The target is a PemK-like, MazF-like toxin of a type II toxin-antitoxin system from Dyadobacter.

Target sequence: MTFHPGDIISFEFLIPSTGRYLTHSAVVLSCTEVYHHDSIYVCAMMSSNNTNDRFTFKLDNSMLQNANSKGTSQIRCHLITYVDATKVHPTQGNPYNRLTRQALKMLLSHINTSTFGFERTN

Starting minibinder sequence: MTKEEKKELRKEFRKKERKYDKVKKKYKKEAKEKGLKDNFDFLSKKEDEELFKAHSDYIKANAKYQDAN

All structures and outcomes are computed rather than measured, with each effect drawn from a comparison of predicted interfaces.

## Design 1

With K28->I, D38->E and K46->E, the binder is predicted to bind more tightly than the starting sequence. In helix 1, I28 rests against target S62 as the lysine did, but without its charge. Loop position 38 still only grazes target N61 and S62, and position 46 in helix 2 has no stable partner. Binder D48 loses a salt bridge to target R101, so the contacts do not explain the gain. This design becomes the incumbent, carrying all three changes forward.

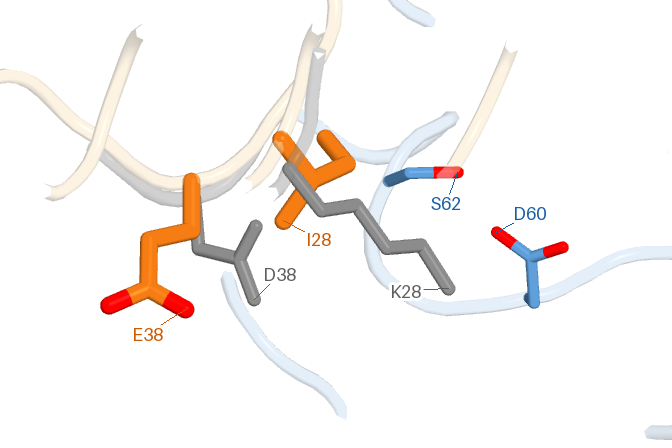
K28->I and D38->E near target D60 and S62, with old side chains in gray, new ones in orange and target residues in blue. The close-ups each come from a single predicted structure, whose polar contacts are dashed; the description keeps to bonds found in a majority of the models.

## Design 2

I28->R, L51->Q and K60->Q are predicted to diminish binding sharply. R28 only brushes target S62, Q51 leaves target M106, and Q60 gives up a salt bridge to target E119. New hydrogen bonds from binder D48 to target Q102 do not compensate. Leucine plausibly suits the nonpolar methionine better than an amide does, although any of the three changes could contribute.

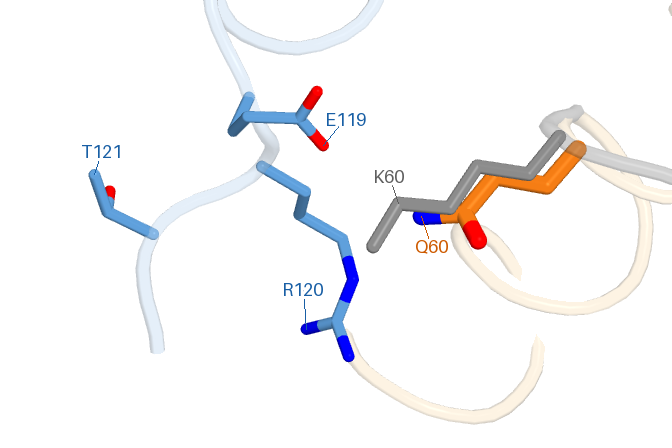
K60->Q beside target E119, R120 and T121.

## Design 3

The combination Y20->L, K37->R and F40->L comes out far behind in the prediction. L40 keeps the main-chain hydrogen bond to target S62 but loses the ring's contacts with target M63 and M106, suggesting that leucine is too small here. R37 drops the hydrogen bond to the backbone of target Q65, and L20 loses the tyrosine's faint contact with both methionines.

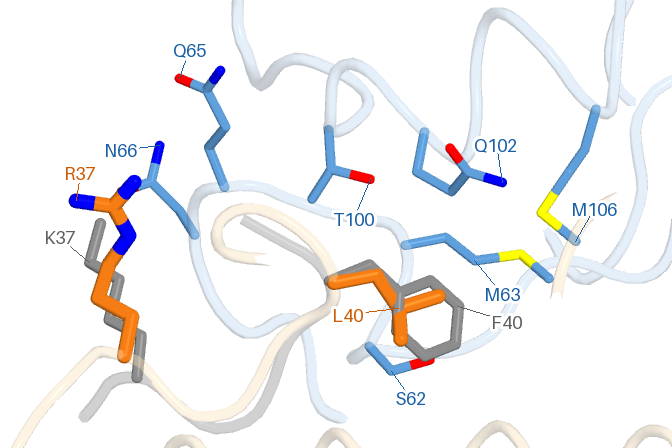
F40->L and K37->R with target S62, M63, Q65 and M106.

## Design 4

After F13->T, I59->K and D67->E, the modelled interaction gets weaker. K59 retains contact with target H110, reaches T113 and adds hydrogen bonds to target S109. E67 preserves the salt bridge to target R54, but neither it nor binder A63 lies closely against that arginine any longer. T13 loses a marginal contact with target N52. The new polar bonds may be worth less than the lost packing.

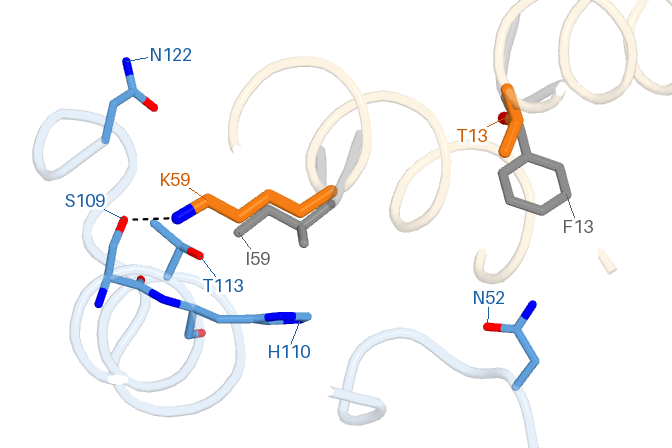
I59->K and F13->T with target N52, S109, H110 and T113.

## Design 5

A binder carrying K24->L, F40->Y and L43->A is predicted to bind much more weakly. It cannot be placed reliably on the target, so only the old contacts offer clues. Leucine cannot reproduce the salt bridge from K24 to target D60, and tyrosine adds a hydroxyl to a ring that met target M63 and M106. Binder L43 had only skimmed target Q102.

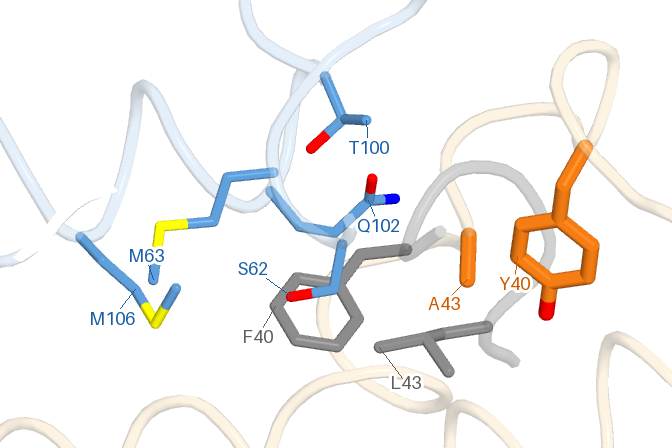
F40->Y and L43->A laid onto the incumbent's pose, near target S62, M63, Q102 and M106.

## Design 6

Together, Y27->L, D41->S and Q66->S are predicted to boost binding. S41 keeps the loop's hydrogen bond to target Q65 while releasing T100, and S66 meets target D53 as glutamine did. Position 27 has no persistent target contact in either form. Binder Y20 takes over from F40 against target M106, but these modest shifts reveal no clear cause for the gain. All three changes pass into the new incumbent.

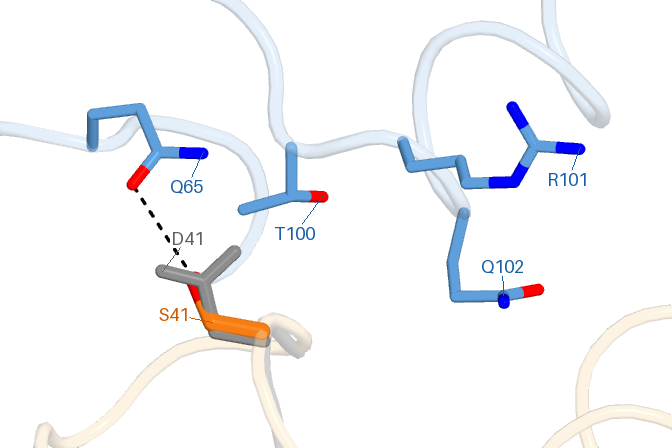
D41->S among target Q65, T100, R101 and Q102.

## Design 7

N39->D, H55->R and S66->L leave the modelled interaction far weaker, with no dependable binding geometry. In the incumbent, N39 hydrogen-bonds to the backbone of target L64, H55 nestles among target F57, M106 and H110, and S66 adjoins target D53. Introducing charge at the first two closely fitted sites may be costly, but no new contacts are available to confirm this.

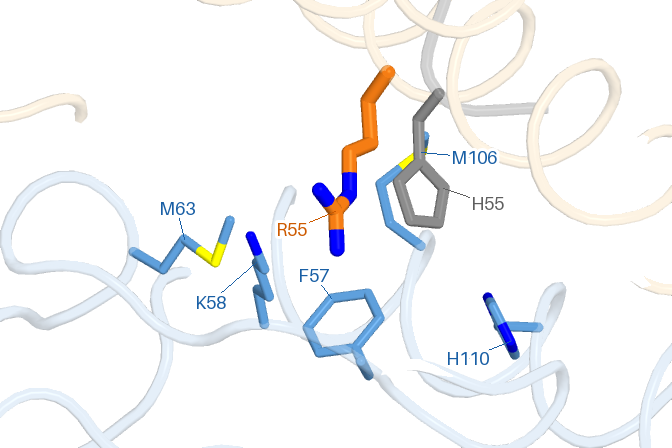
H55->R with target F57, M106 and H110.

## Design 8

With H55->R, Y65->L and S66->F, the design falls far behind in the prediction. R55 keeps the histidine's neighbours and even adds a hydrogen bond to target H110. F66 stays against target D53, and position 65 remains without a partner. Elsewhere, hydrogen bonds from binder S41 to target Q65 and from binder N62 to target N52 disappear. Accommodating the larger residues may disturb the wider fit.

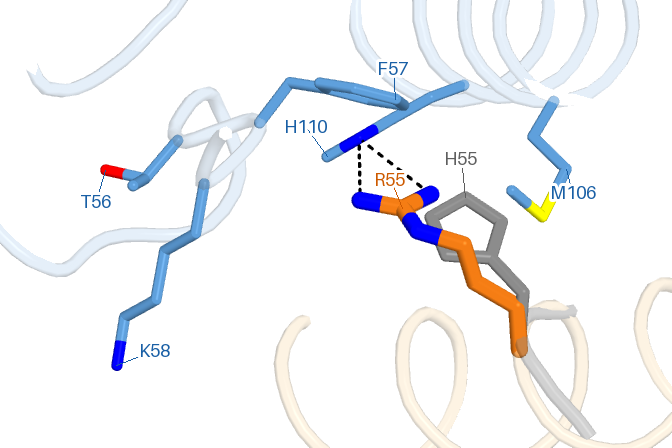
H55->R among target T56, F57, K58, M106 and H110.

## Design 9

The changes E17->W, N62->L and S66->Y are predicted to diminish binding. W17 gains contact with target K58, and Y66 reaches target R54 and bonds to the backbone of target N52. However, L62 trades the asparagine's hydrogen bonds to target N52 and D53 for contact with R54, against which binder A63 and D67 stop packing. The added aromatic surface apparently does not repay these losses.

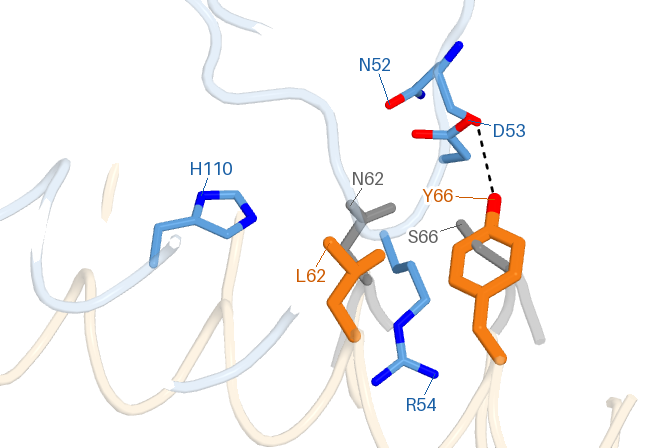
S66->Y and N62->L beside target N52, D53 and R54.

## Design 10

Predicted binding is much weaker after Y20->Q, N39->D and S66->G, and the binder's placement is too uncertain to assign contacts. The changes remove side chains that met target M106, the L64 backbone and D53, respectively. Aspartate lacks the hydrogen-bond donor of asparagine, which could explain why both designs containing N39->D lose a defined pose, although neither isolates it.

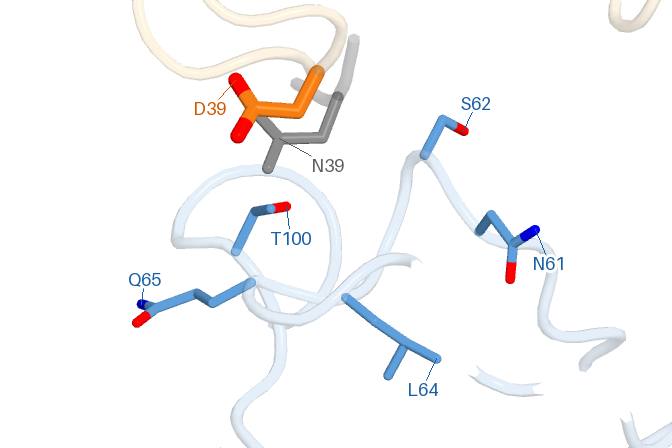
N39->D with target S62, L64, Q65 and T100.

## Design 11

L43->F, H55->W and K60->R put the design far behind the incumbent in the prediction. W55 retains the histidine's partners and extends to target S109, while binder D48 loses its salt bridge to target K105. F43 gives up a glancing contact with target Q102, and position 60 has no lasting partner before or after. Tryptophan may be too bulky for a site that histidine already fills.

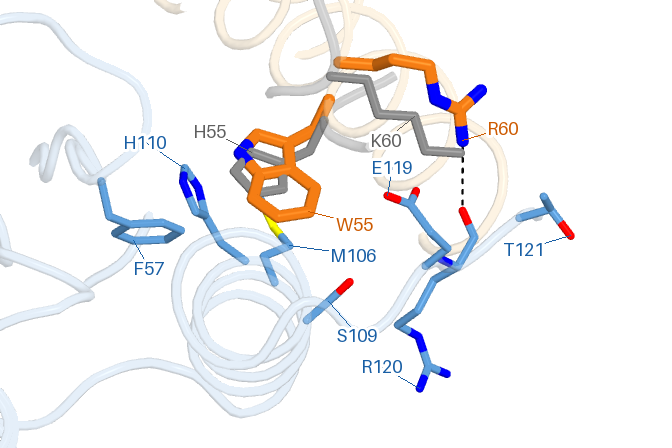
H55->W and K60->R with target F57, M106, S109, H110 and E119.

## Design 12

When L51->W, F52->Y and N62->K are combined, the modelled interaction gets much weaker. W51 spreads from target M106 onto M63, Q102 and A103. Y52 hydrogen-bonds to target S109 but leaves K105, and K62 keeps a bond to target N52 while switching its backbone partner from target D53 to T56. Meanwhile, binder Y20 loses target M106 and binder S41 loses its bond to target Q65, suggesting that the extra bulk displaces existing contacts.

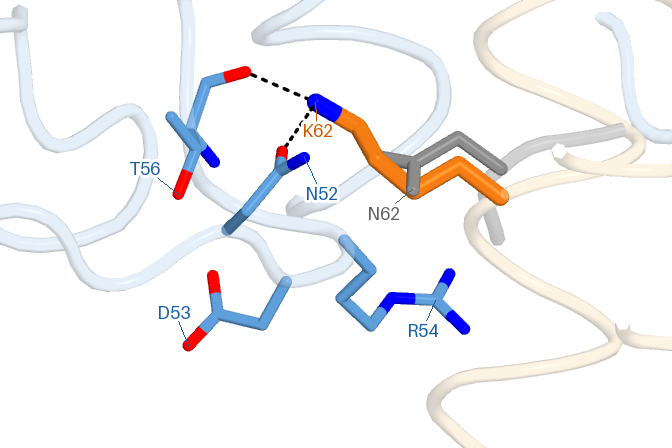
N62->K near target N52, D53, R54 and T56.

## Design 13

The binder with Y58->H, A63->S and D67->G is predicted to bind more weakly. Positions 63 and 67 now only skim target R54, and the salt bridge to it is gone. H58 loses faint contacts with target N52 and K58, and binder N62 no longer bonds to target N52. Although binder S66 shifts onto the arginine, the end of helix 2 probably holds this target loop less well.

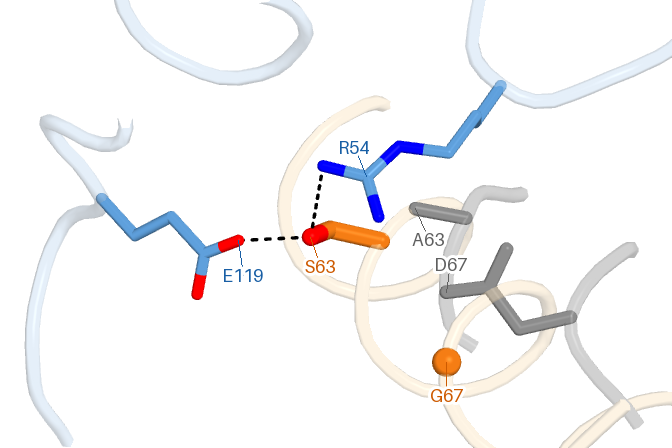
A63->S and D67->G with target R54 and E119.

## Design 14

S41->D, L51->N and S66->V are predicted to diminish binding greatly. D41 exchanges the hydrogen bond to target Q65 for contact with T100, and V66 touches target R54 as well as D53. N51 abandons target M106 and bonds to Q102, while binder H55 loses target H110. As with glutamine in design 2, an amide at position 51 seems a poor substitute for a hydrophobic contact.

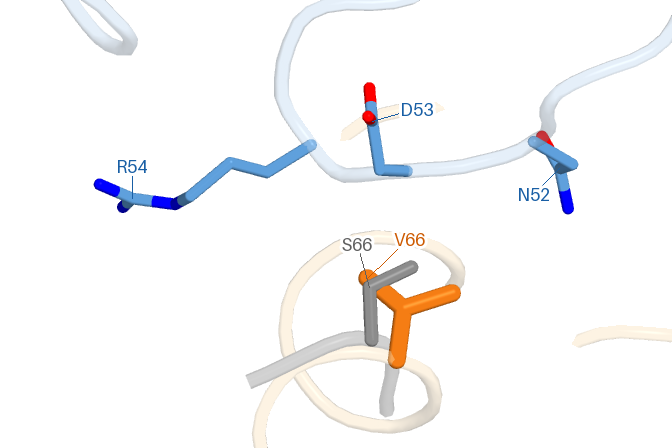
S66->V beside target N52, D53 and R54.

## Design 15

A much weaker modelled interaction follows F40->L, N62->L and A63->K. L40 holds on to target S62 and gains T100, but loses M63 and Q102. L62 again forfeits the hydrogen bonds to target N52 and D53. K63 forms a salt bridge with target E119, yet brings its positive charge close to target R54, so repulsion may compound the other losses.

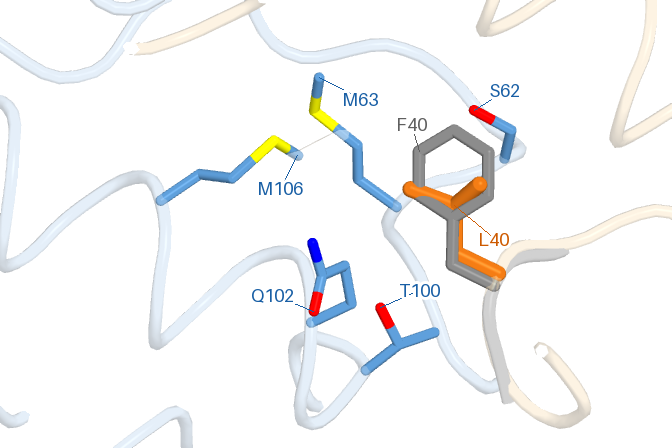
F40->L among target S62, M63, T100, Q102 and M106.

## Design 16

Carrying F13->L, F40->V and I59->R, this design comes out far behind in the prediction. Like leucine, V40 preserves the main-chain bond to target S62 but misses M63, which again suggests that the phenyl ring matters. R59 adds hydrogen bonds to target S109, H110 and T113, while binder H55 loses its contact with target H110. L13 no longer grazes target N52.

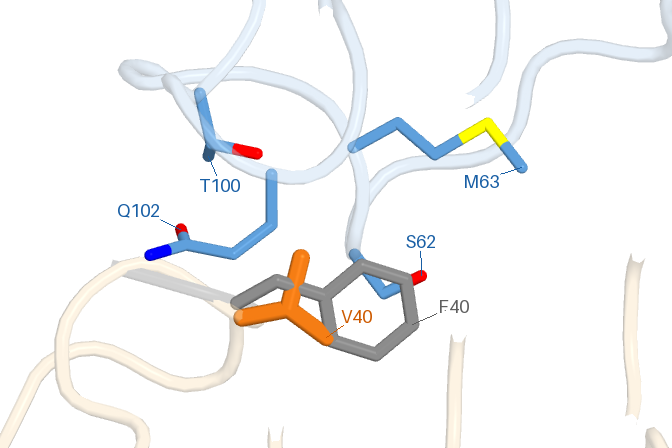
F40->V with target S62, M63, T100 and Q102.

## Design 17

H55->Q, A63->I and S66->N yield a binder predicted to bind more weakly. Q55 hydrogen-bonds to target R120 and the M106 backbone, but lacks the ring's contacts with target F57 and H110. I63 extends from target R54 to T113 and S114, and N66 stays beside target D53. Binder N62 loses its bonds to target N52 and D53. The new contacts appear not to replace those surrendered.

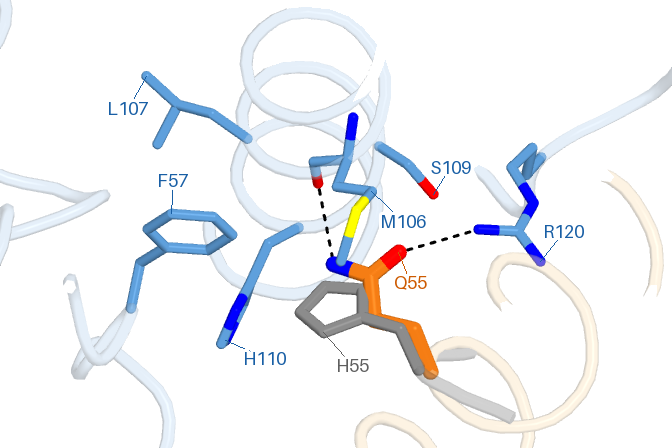
H55->Q among target F57, M106, H110 and R120.

## What the predictions favor

The best overall is design 6, which combines Y27->L, K28->I, D38->E, D41->S, K46->E and Q66->S. It has a confidently modelled interface and is predicted to bind much more tightly than the starting binder.

Final sequence: MTKEEKKELRKEFRKKERKYDKVKKKLIKEAKEKGLKENFSFLSKEEDEELFKAHSDYIKANAKYSDAN

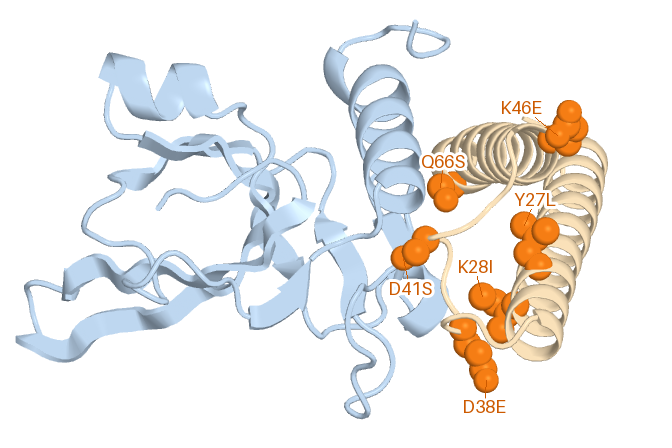
The final complex, with the target in pale blue, the binder in pale orange and side chains that differ from the start as orange spheres.

Because changes were always made in groups, preferences at single positions are inferences. The predictions favor covering the target's F57, M63, M106 and H110 with closely fitting binder side chains: phenylalanine at 40 and 52, leucine at 51 and a compact histidine ring at 55, supported by Y20 and a nonpolar I59.

Around this patch, they favor specific polar contacts. In the binder loop, K37, a neutral N39 and the F40 main chain bond to the target backbone at Q65, L64 and S62, respectively. Binder K24 pairs with target D60, and binder D48 with target K105. Late in helix 2, an asparagine at 62 bonds to target N52 and D53, while a small A63 and an acidic D67 hold target R54.

The predictions argue against smaller aliphatic residues at binder position 40, aspartate at 39, amides or tryptophan at 51, replacement of H55 or N62, and long cationic side chains at 59 or 63. Extra bulk and new hydrogen bonds repeatedly fail to make up for disturbing the existing fit, whereas both predicted gains come from changes at the margins of the interface or outside it.